# Reading an antibody interface, substitution by substitution

The starting design is an antibody Fv whose heavy and light chains sit against a largely helical face of the target, a 4'-phosphopantetheinyl transferase domain-containing protein from a hydrothermal vent metagenome. No affinity measurements underlie this account; structures and outcomes alike are predictions.

Target: MIQGLGIAVVDLPRFREVMDRRGERFLGRIFTKGEIEYCLTQRRPADHFGARYCAKLSYMKARGVFVPFKKIEVVRDAVGRPALKVLGYDETEVSVTMSHDGDIALAETLIITE

Starting design: VH: EVKLLESGPGLVQPSQTLSLTCTVSGFSLTESRLSWVRQPPGKGLEWIAAIYTDGSTKYNSALKSRLSINRDTSKSQVFLKMNSLQTEDTAIYFCTRYDSSTGRIYWGPGTMVTVSS VL: DIQMTQSPPSLSASLGDKVTITCQASQDVWLLLAWYQQKPGKAPRQLIRYAKILELGTPSRFSGSGSGRDFSFSISNVASEDIASYYCLQRDSGWTFGAGTKLEIK

Predicted starting complex, target first:
């Protein structure tokens, strides 16, 4: 049974502009240590940060409430697929997908119950 | 294909105004932060000024009263002006690009400016 | 303004040595620290970004560590091509370079 569905789209050039205006320390306010370590090893770290920002927004839309960004962590499972880990909240029925290409990041979060 | 090329007067007299141009190619000035960095002969690197993607500016506090950084995005050029030149302003002046998407910093070859009477 | 205290100002090493250079920031700069190599007559080259991430083409014998205020840069197995000046750069607020370290081979 679907409890919530959220979709978000992020304009990556605009996300990069926000990073530049606020300074890169902004990343430490939004992303967990694990997310930062993963993204910084990628060829285009800013796009991976933008995609994760998008995933966190899609989760908030699926929940219908604001959740502090650092309480939501985008992780990778054993086969490299994205998943959400919500700190201090045991959420077992959340599915996320995310993609980025060119100037756009897209993410969708589905919350289901058995 | 990212290129930065500084141009300037070479030799300038004390009290005059320095005007430097950085001409860029392979990226848009609205997508990258540009900075000027100088290096006096035999000494270390000193950051001077930056212009951000939104056109806002930041200056080295010790030099701020003498500095102006501007850009012309349609000509792919960034300009540095420094008033009231002194002999200690003799340095190689570098233009740099910070690419926020990759975190990389690109440097031009630099242009030598000598302030001498 | 953020000040960067880099030490030592110069190092003399034998081939194959390990050398370490340190930088201390006057305030917390998080991970926004880079390490540069500059050979005589050349523009600086970034070797490490975000304190410890090697740039593409930087040999694995180079490493960086630290966060916040205290950072170190090491070259293991020093080679003749490593003769250069090395600088740290903080870019959290404005840019501040360390004073530099000249590396010489005995």

H: and L: mark the antibody's heavy and light chains, each numbered sequentially. Residues without a prefix belong to the target.

On the heavy side, H:Arg33 forms a salt bridge with Asp20, H:Thr53 hydrogen-bonds to the same residue, and H:Asp54 pairs with Arg21. H:Ser101 makes a backbone-to-backbone hydrogen bond with Ala46. The chains meet at Glu24, which receives hydrogen bonds from H:Tyr98 and L:Tyr50 and a salt bridge from L:Arg91. L:Asp28 and L:Asp92 both pair with Arg25, L:Trp30 lies across Glu24, Arg25, Leu27, Gly28 and Ile36, and L:Ile53 rests against Leu40.

Each trial modifies the incumbent, the best design so far, and is judged against it.

## The second CDR loops

Trial 1. What verdict would you give H:Thr53 to Ser, in CDR-H2, for binding the target?

Result: Neutral; predicted binding is about flat. Serine loses a methyl group and the backbone hydrogen bond to Asp20, but still hydrogen-bonds to that residue, which may suffice. The starting design remains the incumbent.

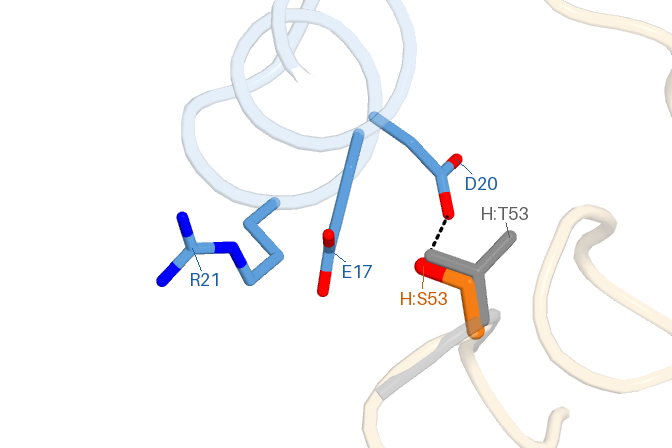
H:Thr53 to Ser near Glu17, Asp20 and Arg21, with the old side chain gray, the new one orange and target residues blue. In every panel, a dashed line is a polar contact in that particular model; the text counts only contacts that most of the models share.

Trial 2. Does L:Ile53 to Tyr, in CDR-L2, favour or disfavour binding?

Result: It favours binding, by prediction, and is carried forward. Isoleucine reaches only Leu40, whereas the longer aromatic side chain covers Thr41 too, a plausible source of the gain. Elsewhere, H:Tyr52 settles against Asp20, while H:Thr53 loses its hydrogen bonds and H:Tyr98 its packing against Glu24.

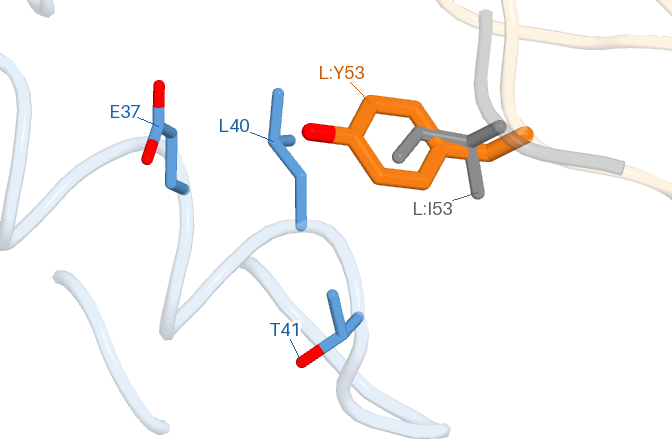
L:Ile53 to Tyr beside Glu37, Leu40 and Thr41.

Trial 3. Does combining H:Tyr52 to Asp with L:Asp92 to Phe, in CDR-L3, impair binding?

Result: Yes, predicted binding is severely impaired, and the incumbent stays. The model cannot place this variant reliably, so its contacts are unknown. We can reason that an acid replaces the ring lying against acidic Asp20, and that phenylalanine cannot keep the salt bridge to Arg25. Either could be responsible.

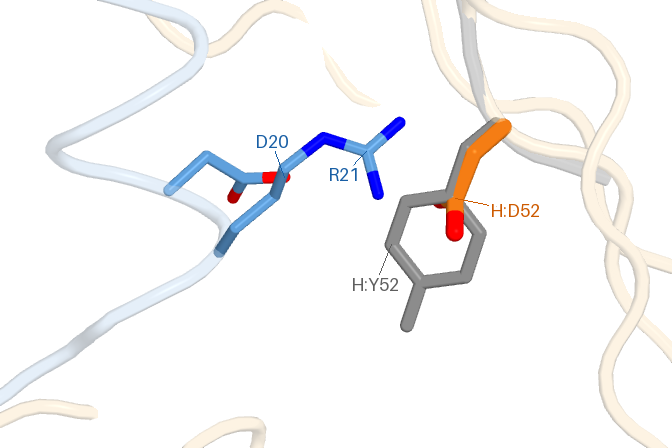
H:Tyr52 to Asp, shown with Asp20 and Arg21.

## CDR-H3 and its neighbours

Trial 4. Would H:Tyr98 to Phe with H:Ser101 to Ala, both in CDR-H3, make a stronger or a weaker candidate?

Result: Stronger, the prediction suggests, and both substitutions join the incumbent. Each removes a hydroxyl. Phenylalanine gives up the hydrogen bond to Glu24 and only grazes Asp20 and Glu24, while alanine keeps the backbone bond to Ala46. Fewer polar groups may be cheaper to bury, but the contacts do not explain the gain or tell us which substitution earns it.

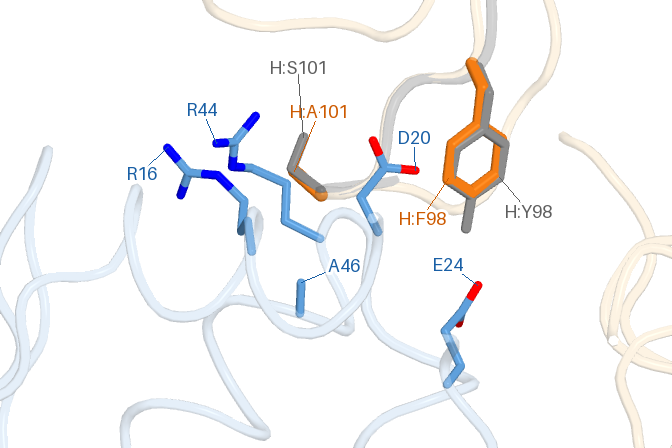
H:Tyr98 to Phe and H:Ser101 to Ala among Arg16, Asp20, Glu24, Arg44 and Ala46.

Trial 5. Claim: H:Thr53 to Ser with L:Ser93 to Thr gives a better binder than the incumbent. Agree or disagree?

Result: Disagree; it is computed to be about equal, and neither is kept. Both residues at H:53 merely brush Glu17 and Asp20, and neither residue at L:93 engages the target consistently. A new hydrogen bond from H:Ser100 to the Arg16 backbone brings no evident benefit.

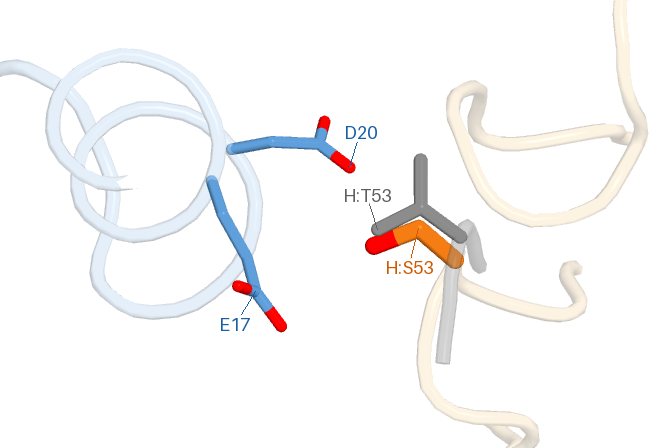
H:Thr53 to Ser beside Glu17 and Asp20.

Trial 6. How would you judge H:Asp54 to Gln together with H:Ala101 to Gln?

Result: Unfavourable; predicted binding goes down, and the incumbent stands. H:Gln54 escapes the like charge of nearby Glu17 but loses the Arg21 salt bridge. H:Gln101 keeps the Ala46 bond, meets Arg16, Arg44 and Asp47, and hydrogen-bonds to Asp47, while H:Thr53 regains its bonds to Asp20. These extra contacts may fail to repay the lost charge pair, or the bulkier H:101 may itself be costly.

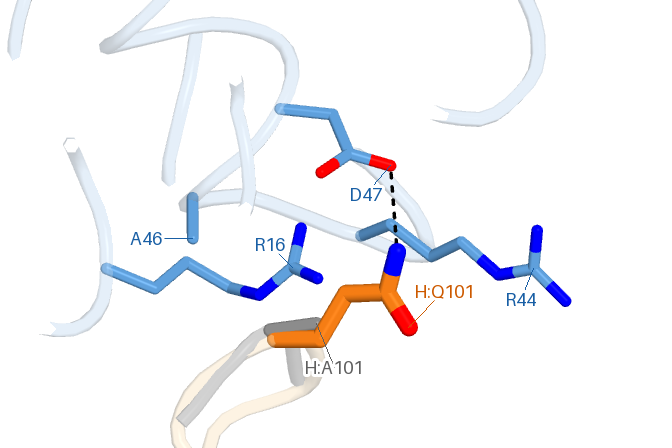
H:Ala101 to Gln with Arg16, Arg44, Ala46 and Asp47.

## CDR-L1 and the helical surface

Trial 7. Does H:Arg104 to Tyr, in CDR-H3, with L:Leu31 to Ile, in CDR-L1, help or hinder binding?

Result: It is predicted to help, and both substitutions are carried forward. H:104 has no persistent target contact as either residue, and L:31 only skims Ile36 and Leu40 before and after. L:Trp30 even loses its packing against Glu24. The contacts leave this gain unexplained, though an effect on loop shape or overall charge is conceivable.

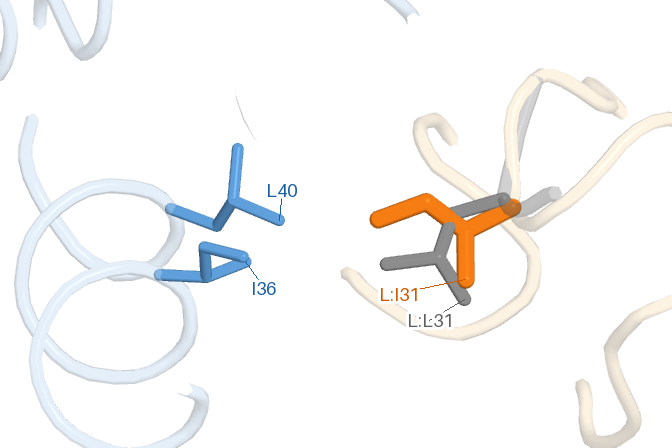
L:Leu31 to Ile near Ile36 and Leu40.

Trial 8. Is binding impaired by L:Trp30 to Asn with L:Tyr53 to Ile?

Result: Yes, heavily so in the prediction, and both are discarded. The broad indole covers Arg25, Leu27, Gly28 and Ile36; small, polar asparagine meets only Glu24. L:Asp28 loses its hold on Arg25, L:Arg49 leaves Pro45, and isoleucine gives up Thr41. New contacts with Arg16 and Leu40 do not compensate. Trial 2 already favours tyrosine at L:53, so we cannot blame the missing tryptophan alone.

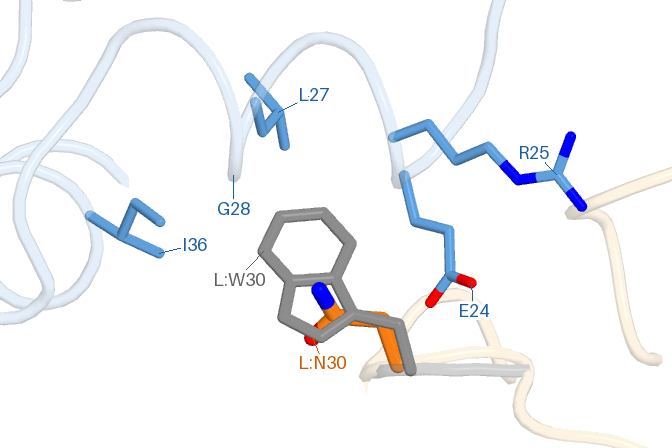
L:Trp30 to Asn against Glu24, Arg25, Leu27, Gly28 and Ile36.

Trial 9. Would you expect a stronger or a weaker candidate from L:Trp30 to Ala with L:Asp92 to Tyr?

Result: Far weaker, by prediction, so the incumbent holds. Alanine is too short to keep hold of the patch that tryptophan covers. Tyrosine still lies against Arg25 but offers no negative charge, and L:Asp28 again lets go. Arg25 thus loses its acidic partners along with its aromatic neighbour, a likely reason for the drop.

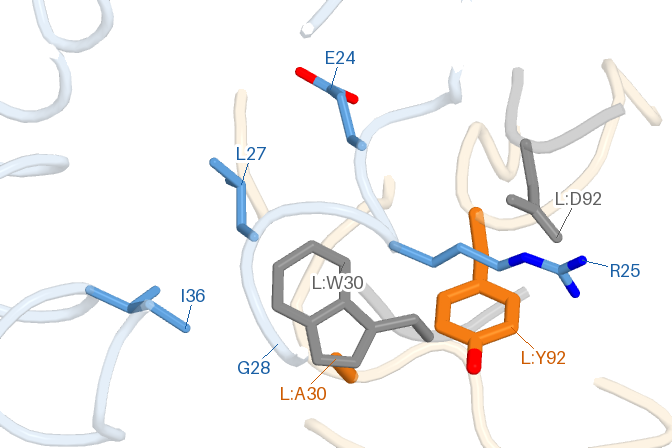
L:Trp30 to Ala and L:Asp92 to Tyr with Glu24, Arg25, Leu27, Gly28 and Ile36.

## The edges of the interface

Trial 10. Claim: H:Ser100 to Ala, in CDR-H3, improves on the incumbent. Do you agree?

Result: Disagree; predicted binding is about equal, and serine stays. It lightly touches Arg16, Met19, Asp20 and Ala46, whereas alanine rests against Arg16. The hydroxyl appears dispensable when the side chain remains small.

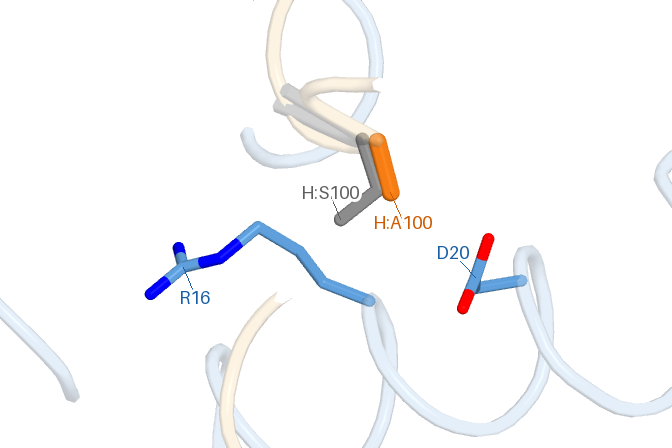
H:Ser100 to Ala beside Arg16 and Asp20.

Trial 11. What is your verdict on H:Thr53 to His?

Result: Neutral; computed binding hardly moves, and threonine stays. Histidine lies against Glu17 and Arg21, where threonine just grazes Glu17. With serine also tolerated, this position seems to have little influence.

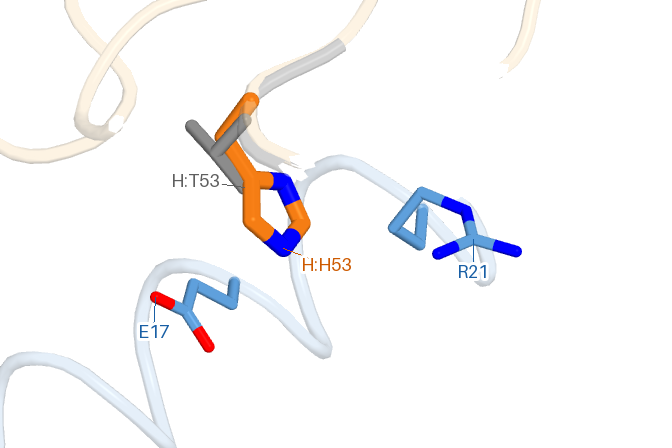
H:Thr53 to His beside Glu17 and Arg21.

Trial 12. Does H:Thr102 to Ala, in CDR-H3, with L:Asp92 to Pro favour or disfavour binding?

Result: It strongly disfavours predicted binding and is set aside. H:102 has only glancing contact around Arg43 and Pro45 either way. Proline loses the Arg25 salt bridge and most of the packing there, and may constrain CDR-L3. Across the interface, H:Arg33 and H:Tyr52 loosen from Asp20, and H:Asp54 loses its bridge to Arg21. Proline is the likelier cause, though it is not tested alone.

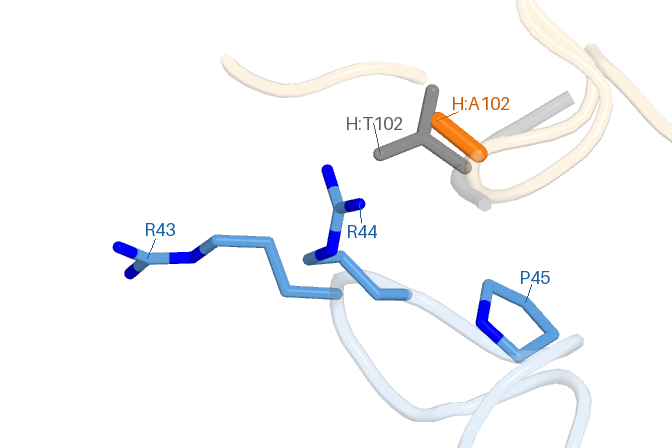
H:Thr102 to Ala near Arg43, Arg44 and Pro45.

Trial 13. Does H:Ser56 to Asn, in CDR-H2, with L:Arg49 to Tyr, in the framework, impair binding?

Result: Yes, predicted binding is impaired, and neither is adopted. Asparagine sits more closely against Arg21 than serine does. However, L:Arg49 hydrogen-bonds to the backbone of Leu40 and Gln42 and rests on Pro45, while tyrosine only skims Leu40 and Pro45. L:Tyr53 also leaves Thr41. Arginine's long, flexible hydrogen-bond donor probably suits this helix end, and added packing at Glu24, Arg25 and Leu27 does not offset the losses.

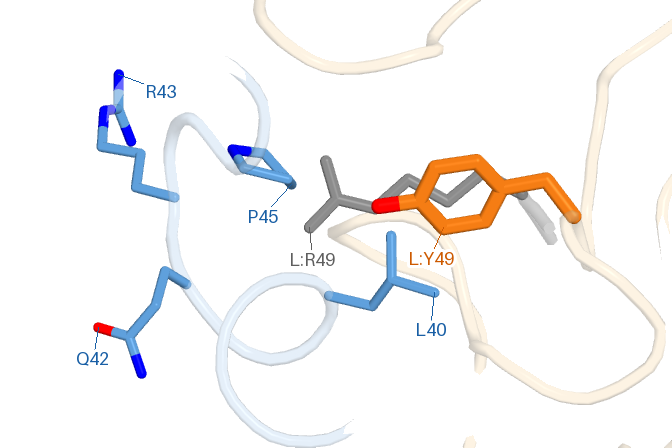
L:Arg49 to Tyr with Leu40, Gln42, Arg43 and Pro45.

## The charged helix around Asp20 and Glu24

Trial 14. Is the variant with H:Tyr52 to Phe and H:Thr102 to Val a stronger or a weaker candidate?

Result: Neither; it is modelled as roughly equivalent, and the incumbent stays. Tyrosine lies against Asp20 and Arg21, and phenylalanine retains Arg21. Valine, shaped much like threonine, brushes the same Arg43 to Pro45 stretch. H:Ser100 gains contacts with Arg16 and Asp20, and H:Ala101 with Arg16. Neither lost hydroxyl looks essential.

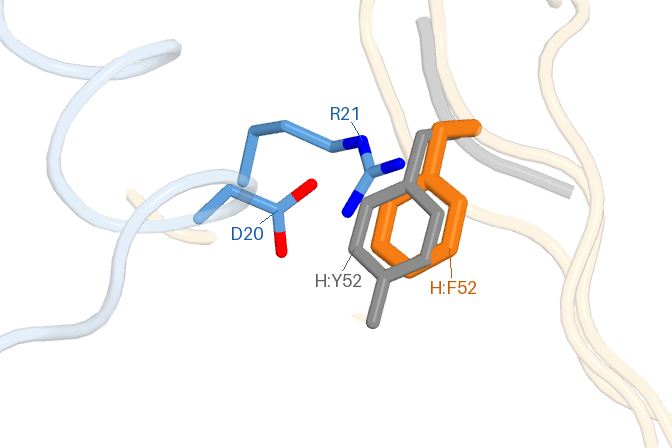
H:Tyr52 to Phe beside Asp20 and Arg21.

Trial 15. Claim: H:Ser100 to His with L:Tyr50 to Arg, in CDR-L2, binds better than the incumbent. Agree or disagree?

Result: Disagree; it is predicted to bind far worse and is dropped. Histidine meets Arg16 and hydrogen-bonds to Asp20, as H:Thr53 now does too. Arginine keeps the Leu40 contact and swaps tyrosine's hydrogen bond and packing at Glu24 for a salt bridge. Yet H:Arg33 and H:Phe98 lose packing against Asp20, and H:Tyr52 against Arg21. Histidine may crowd its neighbours, or arginine may be a poor addition where L:Arg91 already pairs with Glu24.

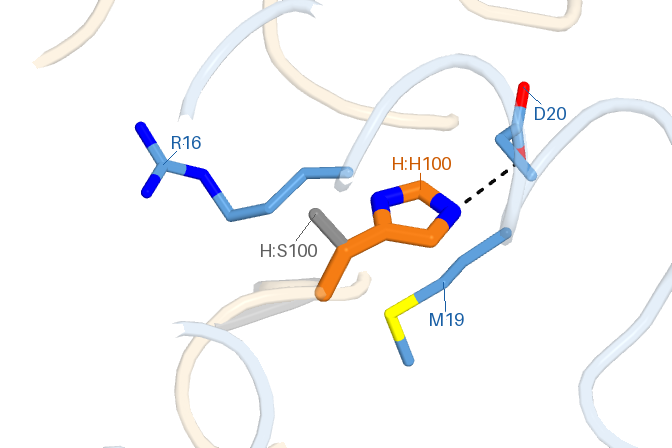
H:Ser100 to His with Arg16, Met19 and Asp20.

Trial 16. What verdict would you give H:Tyr52 to Trp with H:Asp54 to Tyr?

Result: Neutral; predicted binding is about level, and the incumbent remains. Tryptophan trades packing against Asp20 and Arg21 for a hydrogen bond to Asp20, from which H:Phe98 withdraws. H:Tyr54 replaces the Arg21 salt bridge with packing and removes the like charge near Glu17. That bridge therefore seems replaceable, at least by this aromatic pair.

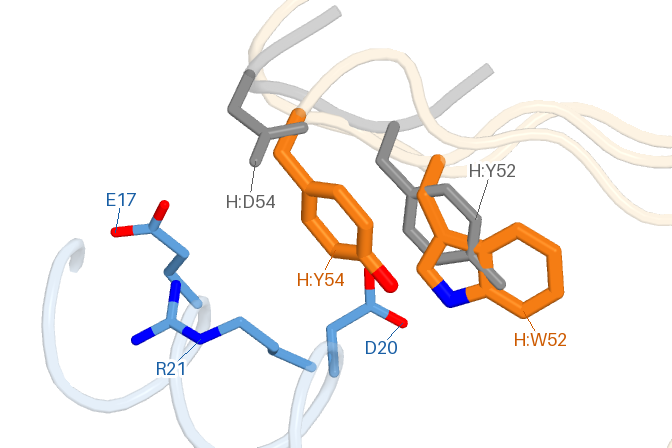
H:Tyr52 to Trp and H:Asp54 to Tyr with Glu17, Asp20 and Arg21.

Trial 17. Does H:Tyr52 to Glu with L:Asp92 to Tyr favour or disfavour binding?

Result: It sharply disfavours binding in the prediction, and neither is kept. Glutamate makes no lasting target contact, perhaps repelled by Asp20, and the salt bridges of H:Arg33 and H:Asp54 disappear. L:Tyr92 lies against Arg25 and gains a backbone hydrogen bond to it, but forfeits the charge pair. As in trial 3, the two effects cannot be separated.

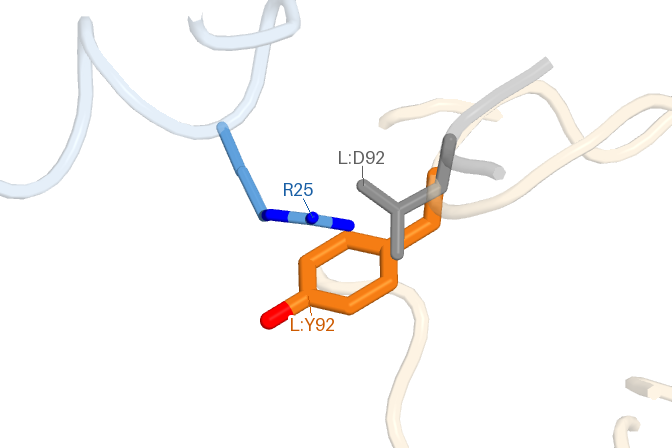
L:Asp92 to Tyr beside Arg25.

## What the target asks of a binder

The overall best is the incumbent from trial 7, carrying L:Ile53 to Tyr, H:Tyr98 to Phe, H:Ser101 to Ala, H:Arg104 to Tyr and L:Leu31 to Ile. It is predicted to bind far better than the starting design, with a confidently modelled interface.

Final design: VH: EVKLLESGPGLVQPSQTLSLTCTVSGFSLTESRLSWVRQPPGKGLEWIAAIYTDGSTKYNSALKSRLSINRDTSKSQVFLKMNSLQTEDTAIYFCTRFDSATGYIYWGPGTMVTVSS VL: DIQMTQSPPSLSASLGDKVTITCQASQDVWILLAWYQQKPGKAPRQLIRYAKYLELGTPSRFSGSGSGRDFSFSISNVASEDIASYYCLQRDSGWTFGAGTKLEIK

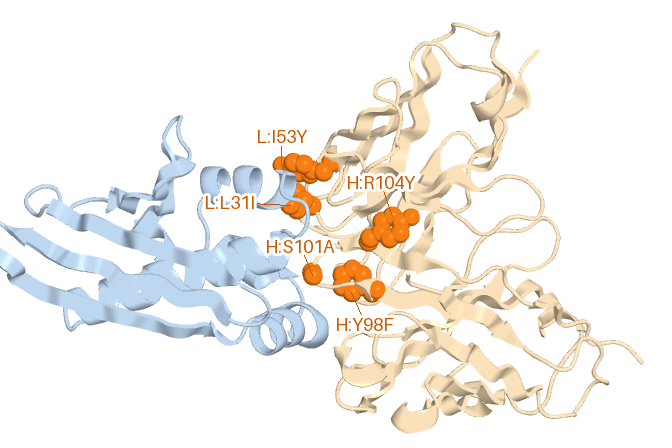
The final complex, with the target pale blue, the binder pale orange and the side chains that differ from the start as orange spheres.

The predictions favour opposite charges along the target's helix: H:Arg33 for Asp20, L:Arg91 for Glu24, and L:Asp28 and L:Asp92 for Arg25. Of these, only L:Asp92 is varied, and every variant lacking it fares far worse, though always with a second substitution.

They also favour broad aromatic side chains: L:Trp30 over Leu27, Gly28 and Ile36, L:Tyr50 between Glu24 and Leu40, L:Tyr53 over Leu40 and Thr41, and a ring at H:52 beside Asp20 and Arg21. The L:Tyr53 gain is the only one traced to a single substitution. L:Arg49 suits the backbone at Leu40 and Gln42, while CDR-H3 does well with H:Phe98, small residues at H:100 and H:101, and the backbone bond to Ala46. H:53 is permissive.

On the evidence of paired substitutions, the predictions argue against acids at H:52, small residues at L:30, replacing L:Asp92 or L:Arg49, and pursuing new polar contacts at the expense of existing packing.